Minibinder design against a Nocardioides maleylpyruvate isomerase family enzyme

The target was a mycothiol-dependent enzyme of the maleylpyruvate isomerase family from Nocardioides, or possibly one domain of it.

Target sequence: MTTMPDPRTFPAEPAPRDPLAEATARLIRTVDAMGEDDWRAPSLLPGWSRAHVVAHLTLNAEALTGVLDAAGRDEPAAMYVSPERRDADIDQLAAAGTTELRDRFLASTTTYADAVAGHPEEGWRGTFDRTPGLLPRPLADVPAMRLREVEIHHVDLGLGATPADWPRPFATALVETLTARAPGGRPLRLVATDADLTWDTEPDAPTTPAAATTVRGSIADLAWWLTGRPPLAGTEGPTTDDGDLPRIEEL

Starting minibinder, the first template: MSNLSVDEKFEALKEKFGEKGKEFIKSLLNKEVADLLRERIKKIKTEEEFEKYIDAIINDLKI

Computed backbone of the complex, before any changes:
Amino acid sequence: MTTMPDPRTFPAEPAPRDPLAEATARLIRTVDAMGEDDWRAPSLLPGWSRAHVVAHLTLNAEALTGVLDAAGRDEPAAMYVSPERRDADIDQLAAAGTTELRDRFLASTTTYADAVAGHPEEGWRGTFDRTPGLLPRPLADVPAMRLREVEIHHVDLGLGATPADWPRPFATALVETLTARAPGGRPLRLVATDADLTWDTEPDAPTTPAAATTVRGSIADLAWWLTGRPPLAGTEGPTTDDGDLPRIEEL
Amino acid sequence: MSNLSVDEKFEALKEKFGEKGKEFIKSLLNKEVADLLRERIKKIKTEEEFEKYIDAIINDLKI
């Protein structure tokens, strides 16, 4: 018997009191440690340098701040003028000097935190658009959206952060969220190896265990795989009992 | 498409995204979201316009 951690005895990790503040502080420590060569080196995202990742995180915070500010004035709230303009702005900011980019990134995190803290409770019932006129979204989703941006892209920088560093409640919520988005195809059963948790990608389908492919991993490994990213260097990722690990469309 | 009521357009939209976006469907329980979406689809007069709107939303969801 070598199963010293009984899944029933896994301590529940309490949610951080301010999950975004803690995640942002970890990210800032990583960004602050970047030397000039680090900024221009590739990130884990194909075609993006680390400067691109930080530029995107900066512009995302500024866009969400703008959404909260516009909603607070009872005005139409949209993150981006268009997808093309968003991509062009990322490229432009990534090409800026590293001092300028770092300073703008830091300011954007503070401005966003202030916007959330100052946003009136009644205002959270509103909506916003990512792209004007398309799909309206609940304003109440903004804090969770920003948290996912910070935690996932922190790993994408390729500077030592891993999904194992994520607070357990964040990683668990991410698995739940991304399992609900998984594309069709053969049903999958996801089994956590470090908690008594399972998820089904087709929960309403009449399936037997023999009809579904089982995917096993830690909550962190499952969450990372569900983002569509390849396993981090030196890791294997989740395992499957039936063929190759299915490919997930990258976030 | 001009033959469809706003409710029929809304249900067609939900059916299209049901398998691809449970978070999207959950967001429609929010009254503000649902009401605004109904206003936007009410303006759609042709099948071509409806398909273009769906395609744009699918792309917006993937990002």
């Amino acid at each position: 018997m070598t199963t010293m951690p009984d899944p029933r005895t896994f301590p529940a990790e309490p949610a951080p009191r301010d999950p975004l503040a803690e995640a942002t502080a970890r990210l800032i420590r990583t960004v602050d440690a970047m030397g000039e060569d680090d900024w221009r080196a590739p990130s884990l995202l194909p075609g993006w340098s680390r400067a691109h990742v930080v530029a995107h995180l900066t512009l995302n915070a500024e866009a969400l701040t703008g959404v909260l500010d516009a909603a607070g004035r009872d005005e139409p709230a949209a993150m981006y003028v268009s997808p093309e303009r968003r991509d062009a702005d990322i490229d432009q900011l990534a090409a800026a000097g590293t001092t300028e980019l770092r300073d703008r990134f830091l300011a954007s995190t503070t401005t966003y935190a202030d916007a959330v803290a100052g946003h009136p409770e009644e205002g959270w019932r509103g909506t916003f658009d990512r792209t004007p006129g398309l799909l309206p979204r609940p304003l109440a989703d903004v804090p969770a959206m920003r948290l996912r941006e910070v935690e996932i892209h922190h790993v994408d920088l390729g500077l030592g952060a891993t999904p194992a560093d994520w607070p357990r409640p964040f990683a668990t919520a991410l698995v739940e969220t991304l399992t609900a988005r998984a594309p069709g195809g053969r049903p999958l059963r996801l089994v956590a190896t470090d908690a008594d948790l399972t998820w089904d990608t087709e929960p309403d389908a009449p399936t037997t265990p023999a009809a579904a492919t089982t995917v096993r991993g830690s909550i962190a490994d499952l969450a990372w795989w569900l983002t569509g990213r390849p396993p981090l260097a030196g890791t294997e990722g989740p395992t499957t009992d039936d063929g190759d690990l299915p490919r997930i469309e990258e976030l | 498409m001009s033959n469809l009521s706003v409710d029929e357009k809304f249900e067609a939209l939900k059916e299209k995204f049901g398998e691809k976006g449970k978070e999207f469907i959950k967001s429609l329980l929010n009254k503000e979201v649902a009401d605004l979406l109904r206003e936007r689809i009410k303006k759609i007069k042709t099948e071509e316009e409806f398909e273009k709107y769906i395609d744009a939303i699918i792309n917006d969801l993937k990002i």

All structures and effects on binding were computed from predicted complexes rather than measured.

The replacement D60A, in the binder's C-terminal loop, was predicted to diminish binding. D60 had formed a salt bridge with target R137, hydrogen-bonded to T131 and lain against R130 and L134. Alanine touched only L135, and a new salt bridge from binder E23 to target R137 apparently could not compensate.

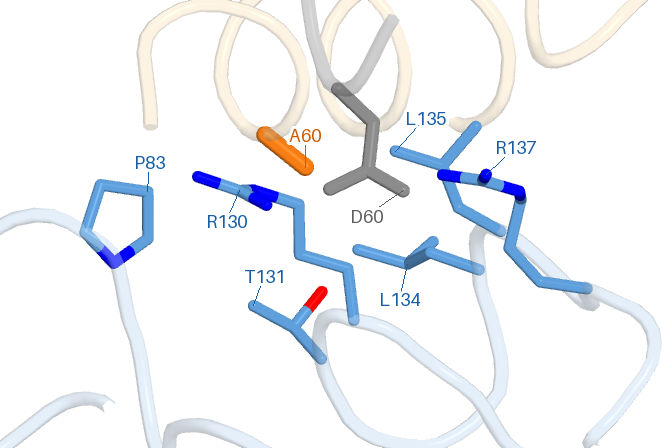
D60A near target R130, T131 and R137, with the old side chain gray, the new one orange and target residues blue. The close-ups each come from a single predicted structure, whose polar contacts are dashed; the text follows the consensus of the predictions, so the two can differ.

R40H, in helix 3, scored far below the template. R40 had paired with target D129, hydrogen-bonded to the L134 backbone and rested against G133 and P136. The mutant could not be placed reliably, perhaps because histidine is too short and usually lacks the charge to serve both polar partners.

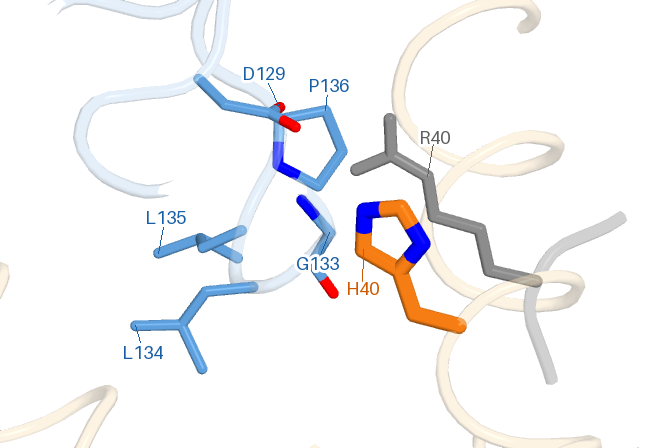
R40H with target D129, G133, L134 and P136.

With V33W, also in helix 3, the modelled interaction got much weaker. Valine had nestled against target P136, R137 and P138. Tryptophan touched T127 and P138 instead, and binder L37 lost its contact with P136, suggesting that the bulky ring kept the helix from sitting close.

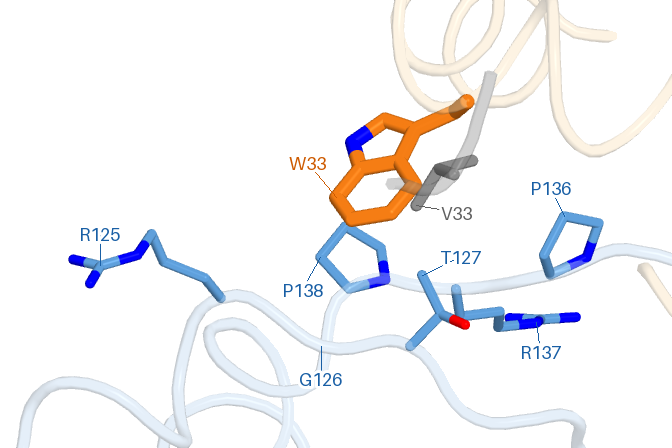
V33W with target T127 and P136 to P138.

One helical turn along, L37K was computed to be highly unfavorable. Leucine had covered target P136, whereas the lysine mutant had no dependable position on the target. A charged group was probably a poor partner for the nonpolar proline ring.

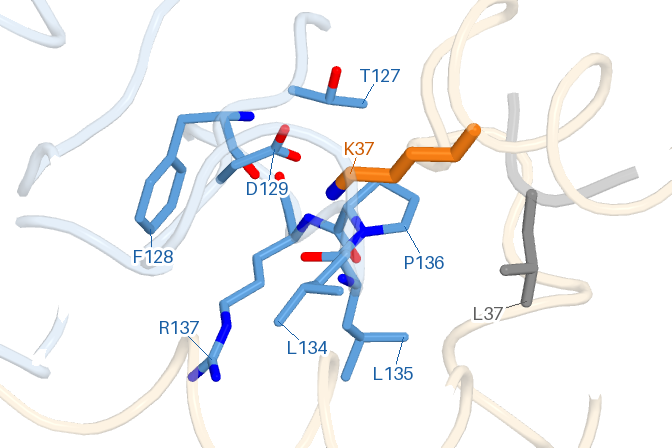
L37K laid onto the template's pose, near target L135, P136 and R137.

D60L ranked far worse than the template. Leucine only grazed target R130, T131 and L135, making none of aspartate's polar bonds. Together with the alanine mutant, this suggested that the site needed the carboxylate's chemistry, which a nonpolar side chain, small or large, could not supply.

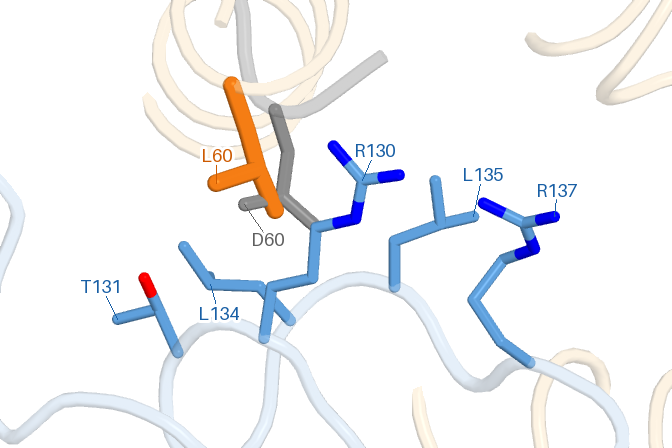
D60L with target R130, T131, L135 and R137.

Y53D, in helix 4, was predicted to diminish binding sharply. Tyrosine had both leaned on target L134 and hydrogen-bonded to its backbone. Aspartate lacks the ring and the reach, which may be why no convincing arrangement of the complex emerged.

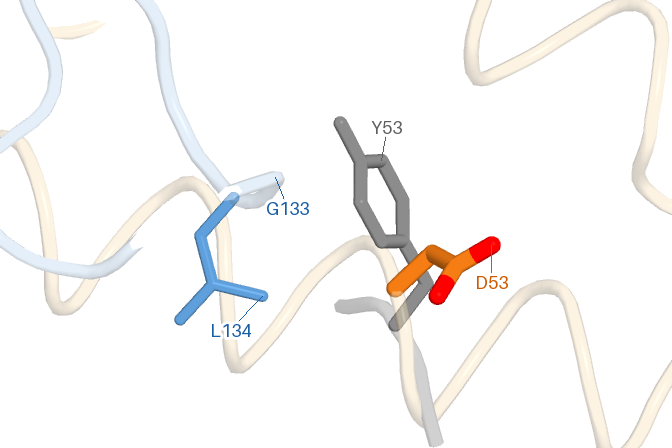
Y53D laid onto the template's pose, beside target G133 and L134.

In the C-terminal loop, L61F scored level with the template and was not kept. Phenylalanine touched target L135, as leucine had. Binder K62 gained a backbone hydrogen bond to target R130 and binder I63 reached target I152 and H153, while binder D60 slipped off target L134.

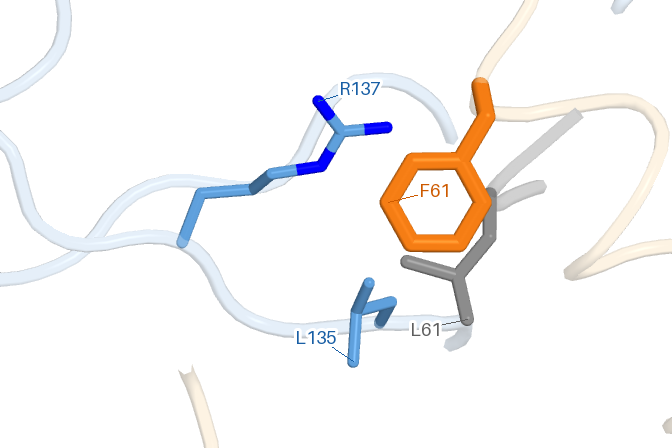
L61F with target L135 and R137.

L61D was predicted to boost binding and became the template. Aspartate traded the nonpolar contact with target L135 for a salt bridge with R137, already a partner of binder D60. Binder K62 and I63 gained the same contacts as in the phenylalanine mutant, so the added charge pair was the likelier source of the benefit.

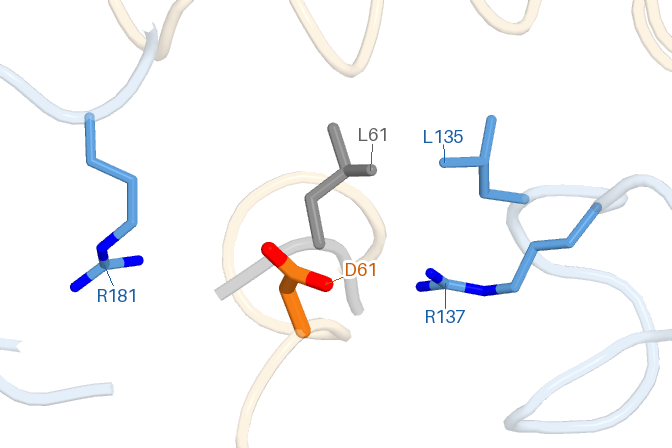
L61D with target L135, R137 and R181.

At the binder's C terminus, I63P ranked about the same as this template and was set aside. Isoleucine had touched target I152, H153 and L251, with a backbone hydrogen bond to R86. Proline retained only L251, though gains elsewhere, including a salt bridge from binder E23 to target R181, may have offset the losses.

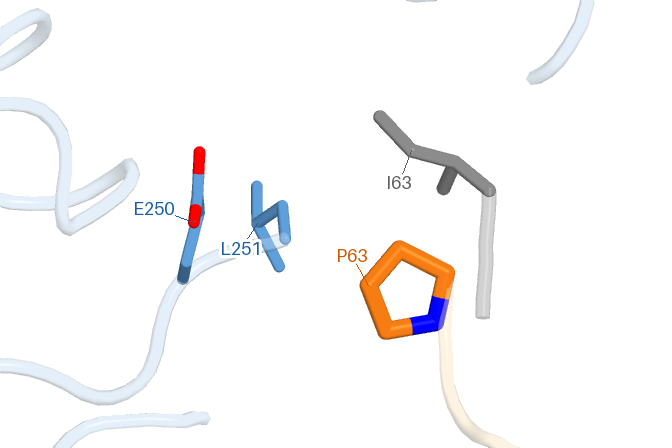
I63P near target E250 and L251, with the template laid onto the mutant's pose.

I63S also left predicted binding essentially unchanged, and isoleucine stayed. Serine kept the backbone bond to target R86 but shed the nonpolar contacts, while binder K22 and E23 gained backbone bonds to target A180. The terminal side chain therefore seemed dispensable in this template.

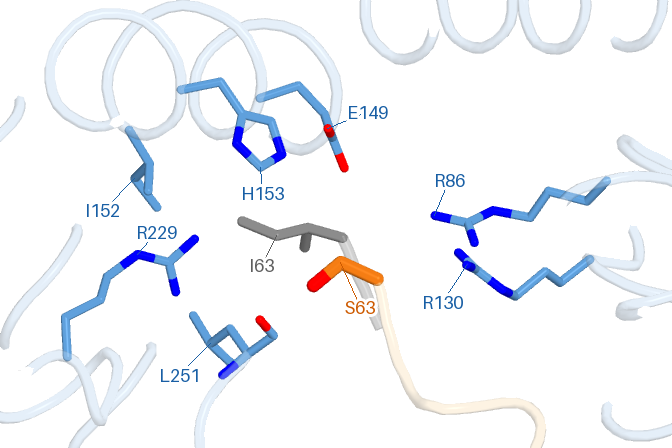
I63S with target R86, I152, H153 and L251.

I63L was computed to be neutral and was not carried forward. Leucine, similar in size and character, reproduced isoleucine's contacts and also touched target E149, to no evident advantage.

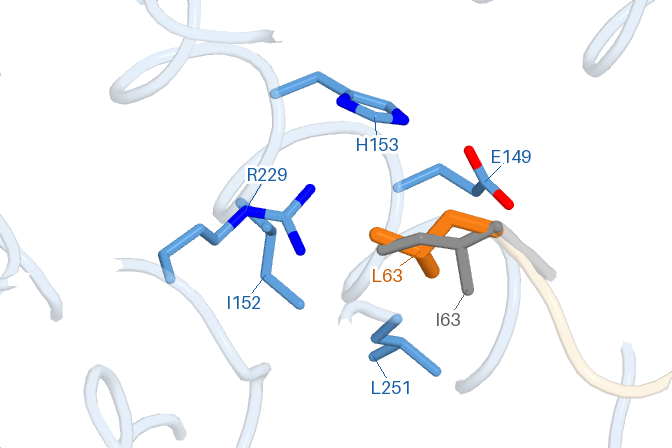
I63L with target E149, I152, H153 and L251.

With K20M, in helix 1, the modelled interaction held steady, and the template was retained. Lysine had formed a salt bridge with target E249, whereas methionine made no lasting contact. That charge pair apparently contributed little.

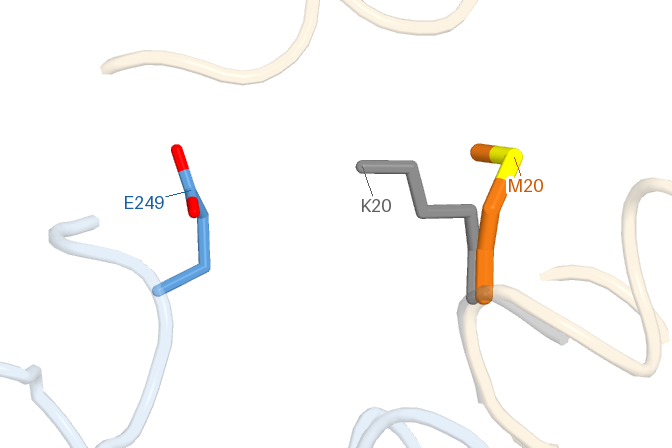
K20M with target E249.

V33K scored below the template. Lysine left target P136, R137 and P138 for T127, and binder I57 lost touch with target L135. As with tryptophan, a longer side chain seemed unable to use the snug site that valine filled.

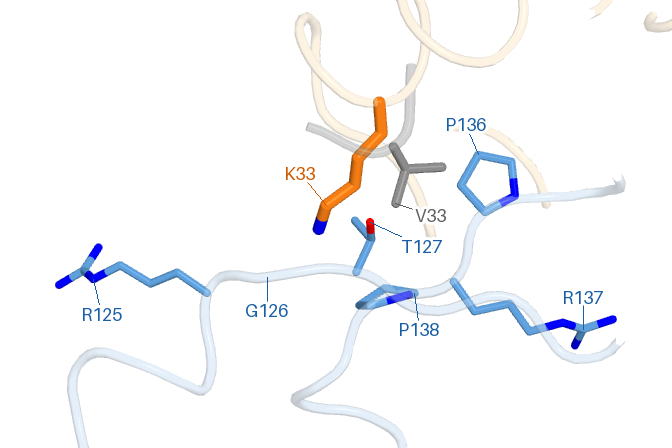
V33K with target T127 and P136 to P138.

K20Y ranked better and became the template, joining L61D. Like methionine, tyrosine gave up the salt bridge with target E249 and made no consistent contact, so its own contacts did not explain the result. The effect may have been indirect. In the binder's helix 2, K22 gained a salt bridge with target E202 and a backbone bond to A180, and E23 settled against target R181. Other contacts disappeared, including that of binder F24 with target L135.

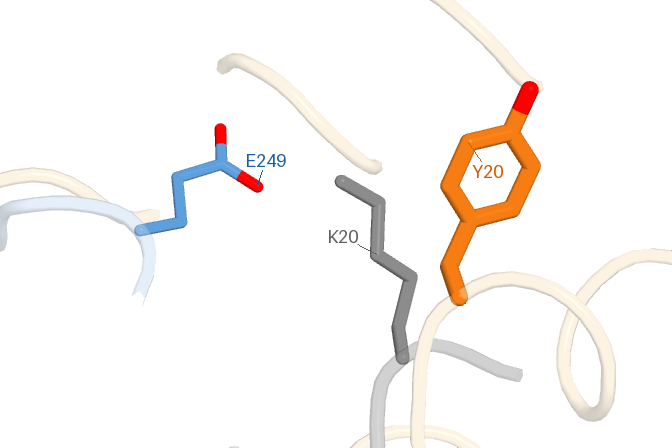
K20Y with target E249.

On this template, I63Q was computed to be unfavorable. Glutamine kept the backbone bond to target R86 and the contact with L251 but lost E149, I152 and H153. Serine and proline had given up similar contacts harmlessly on the previous template, so these losses did not clearly account for the outcome.

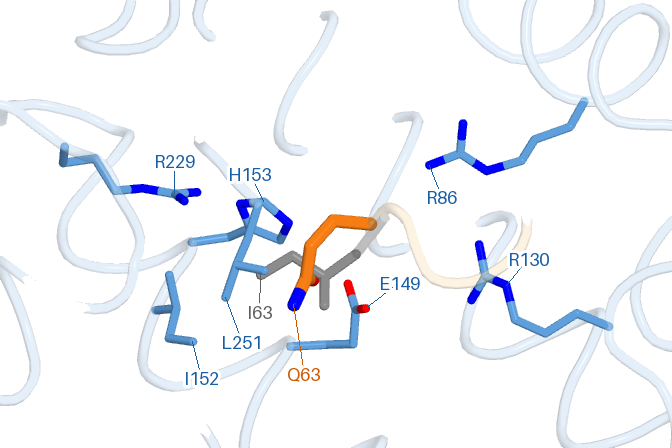
I63Q with target R86, E149, I152, H153 and L251.

I57L, in helix 4, scored far below the template. Leucine touched target L134 and L135 just as isoleucine had, but binder K22 lost its backbone bond to target A180 and binder E23 parted from target R181. The different branching may have shifted how the binder's helices sat against the target.

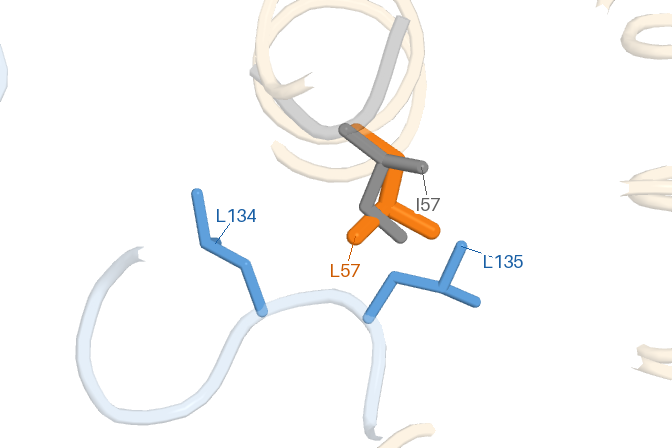
I57L with target L134 and L135.

The modelled interaction got weaker with I57V, though less severely. Valine also kept target L134 and L135, while the hydrogen bond from binder Y53 moved from the backbone of target G133 to that of L134. Valine shares isoleucine's branching but is one carbon smaller, so both shape and volume probably mattered.

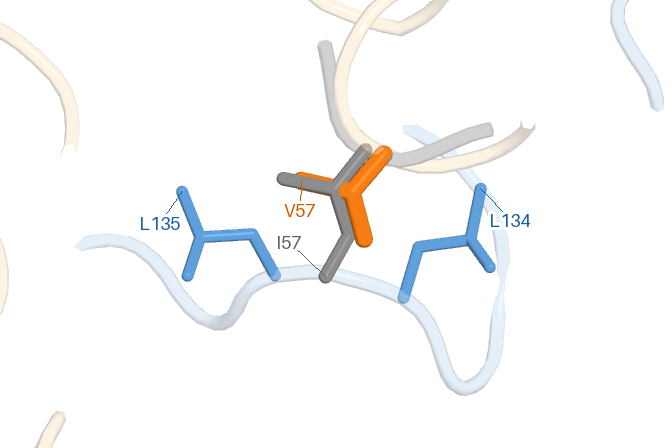
I57V with target L134 and L135.

The best design carried L61D and K20Y. It ranked far better than the starting minibinder, and its interface was predicted with confidence.

Final sequence: MSNLSVDEKFEALKEKFGEYGKEFIKSLLNKEVADLLRERIKKIKTEEEFEKYIDAIINDDKI

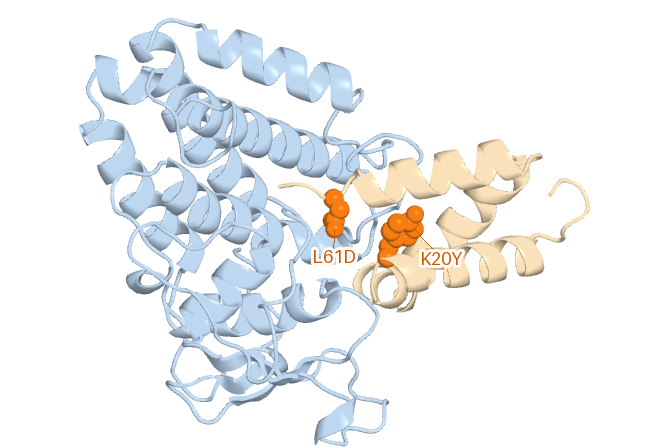
The final complex, with the target pale blue, the binder pale orange and the side chains that differ from the start as orange spheres.

The predictions favored a binder built around the target loop from D129 to P138. Its nonpolar stretch called for closely fitted side chains on the binder: a compact V33 against P136 to P138, L37 over P136, and I57 on L134 and L135. Its polar groups were best served by binder R40, reaching D129 and the L134 backbone, and by binder Y53, bonding to the backbone while covering L134. Acidic residues at binder positions 60 and 61 suited target R137, with D60 also engaging R130 and T131.

At the edge of the interface, tyrosine was preferred at binder position 20, possibly by helping helix 2 meet target A180, R181 and E202. Binder position 63 was fairly tolerant, although glutamine was disfavored. The predictions argued against bulk or charge at binder position 33, lysine at 37, shorter side chains at 40 and 53, nonpolar residues at 60, and even conservative replacements of I57.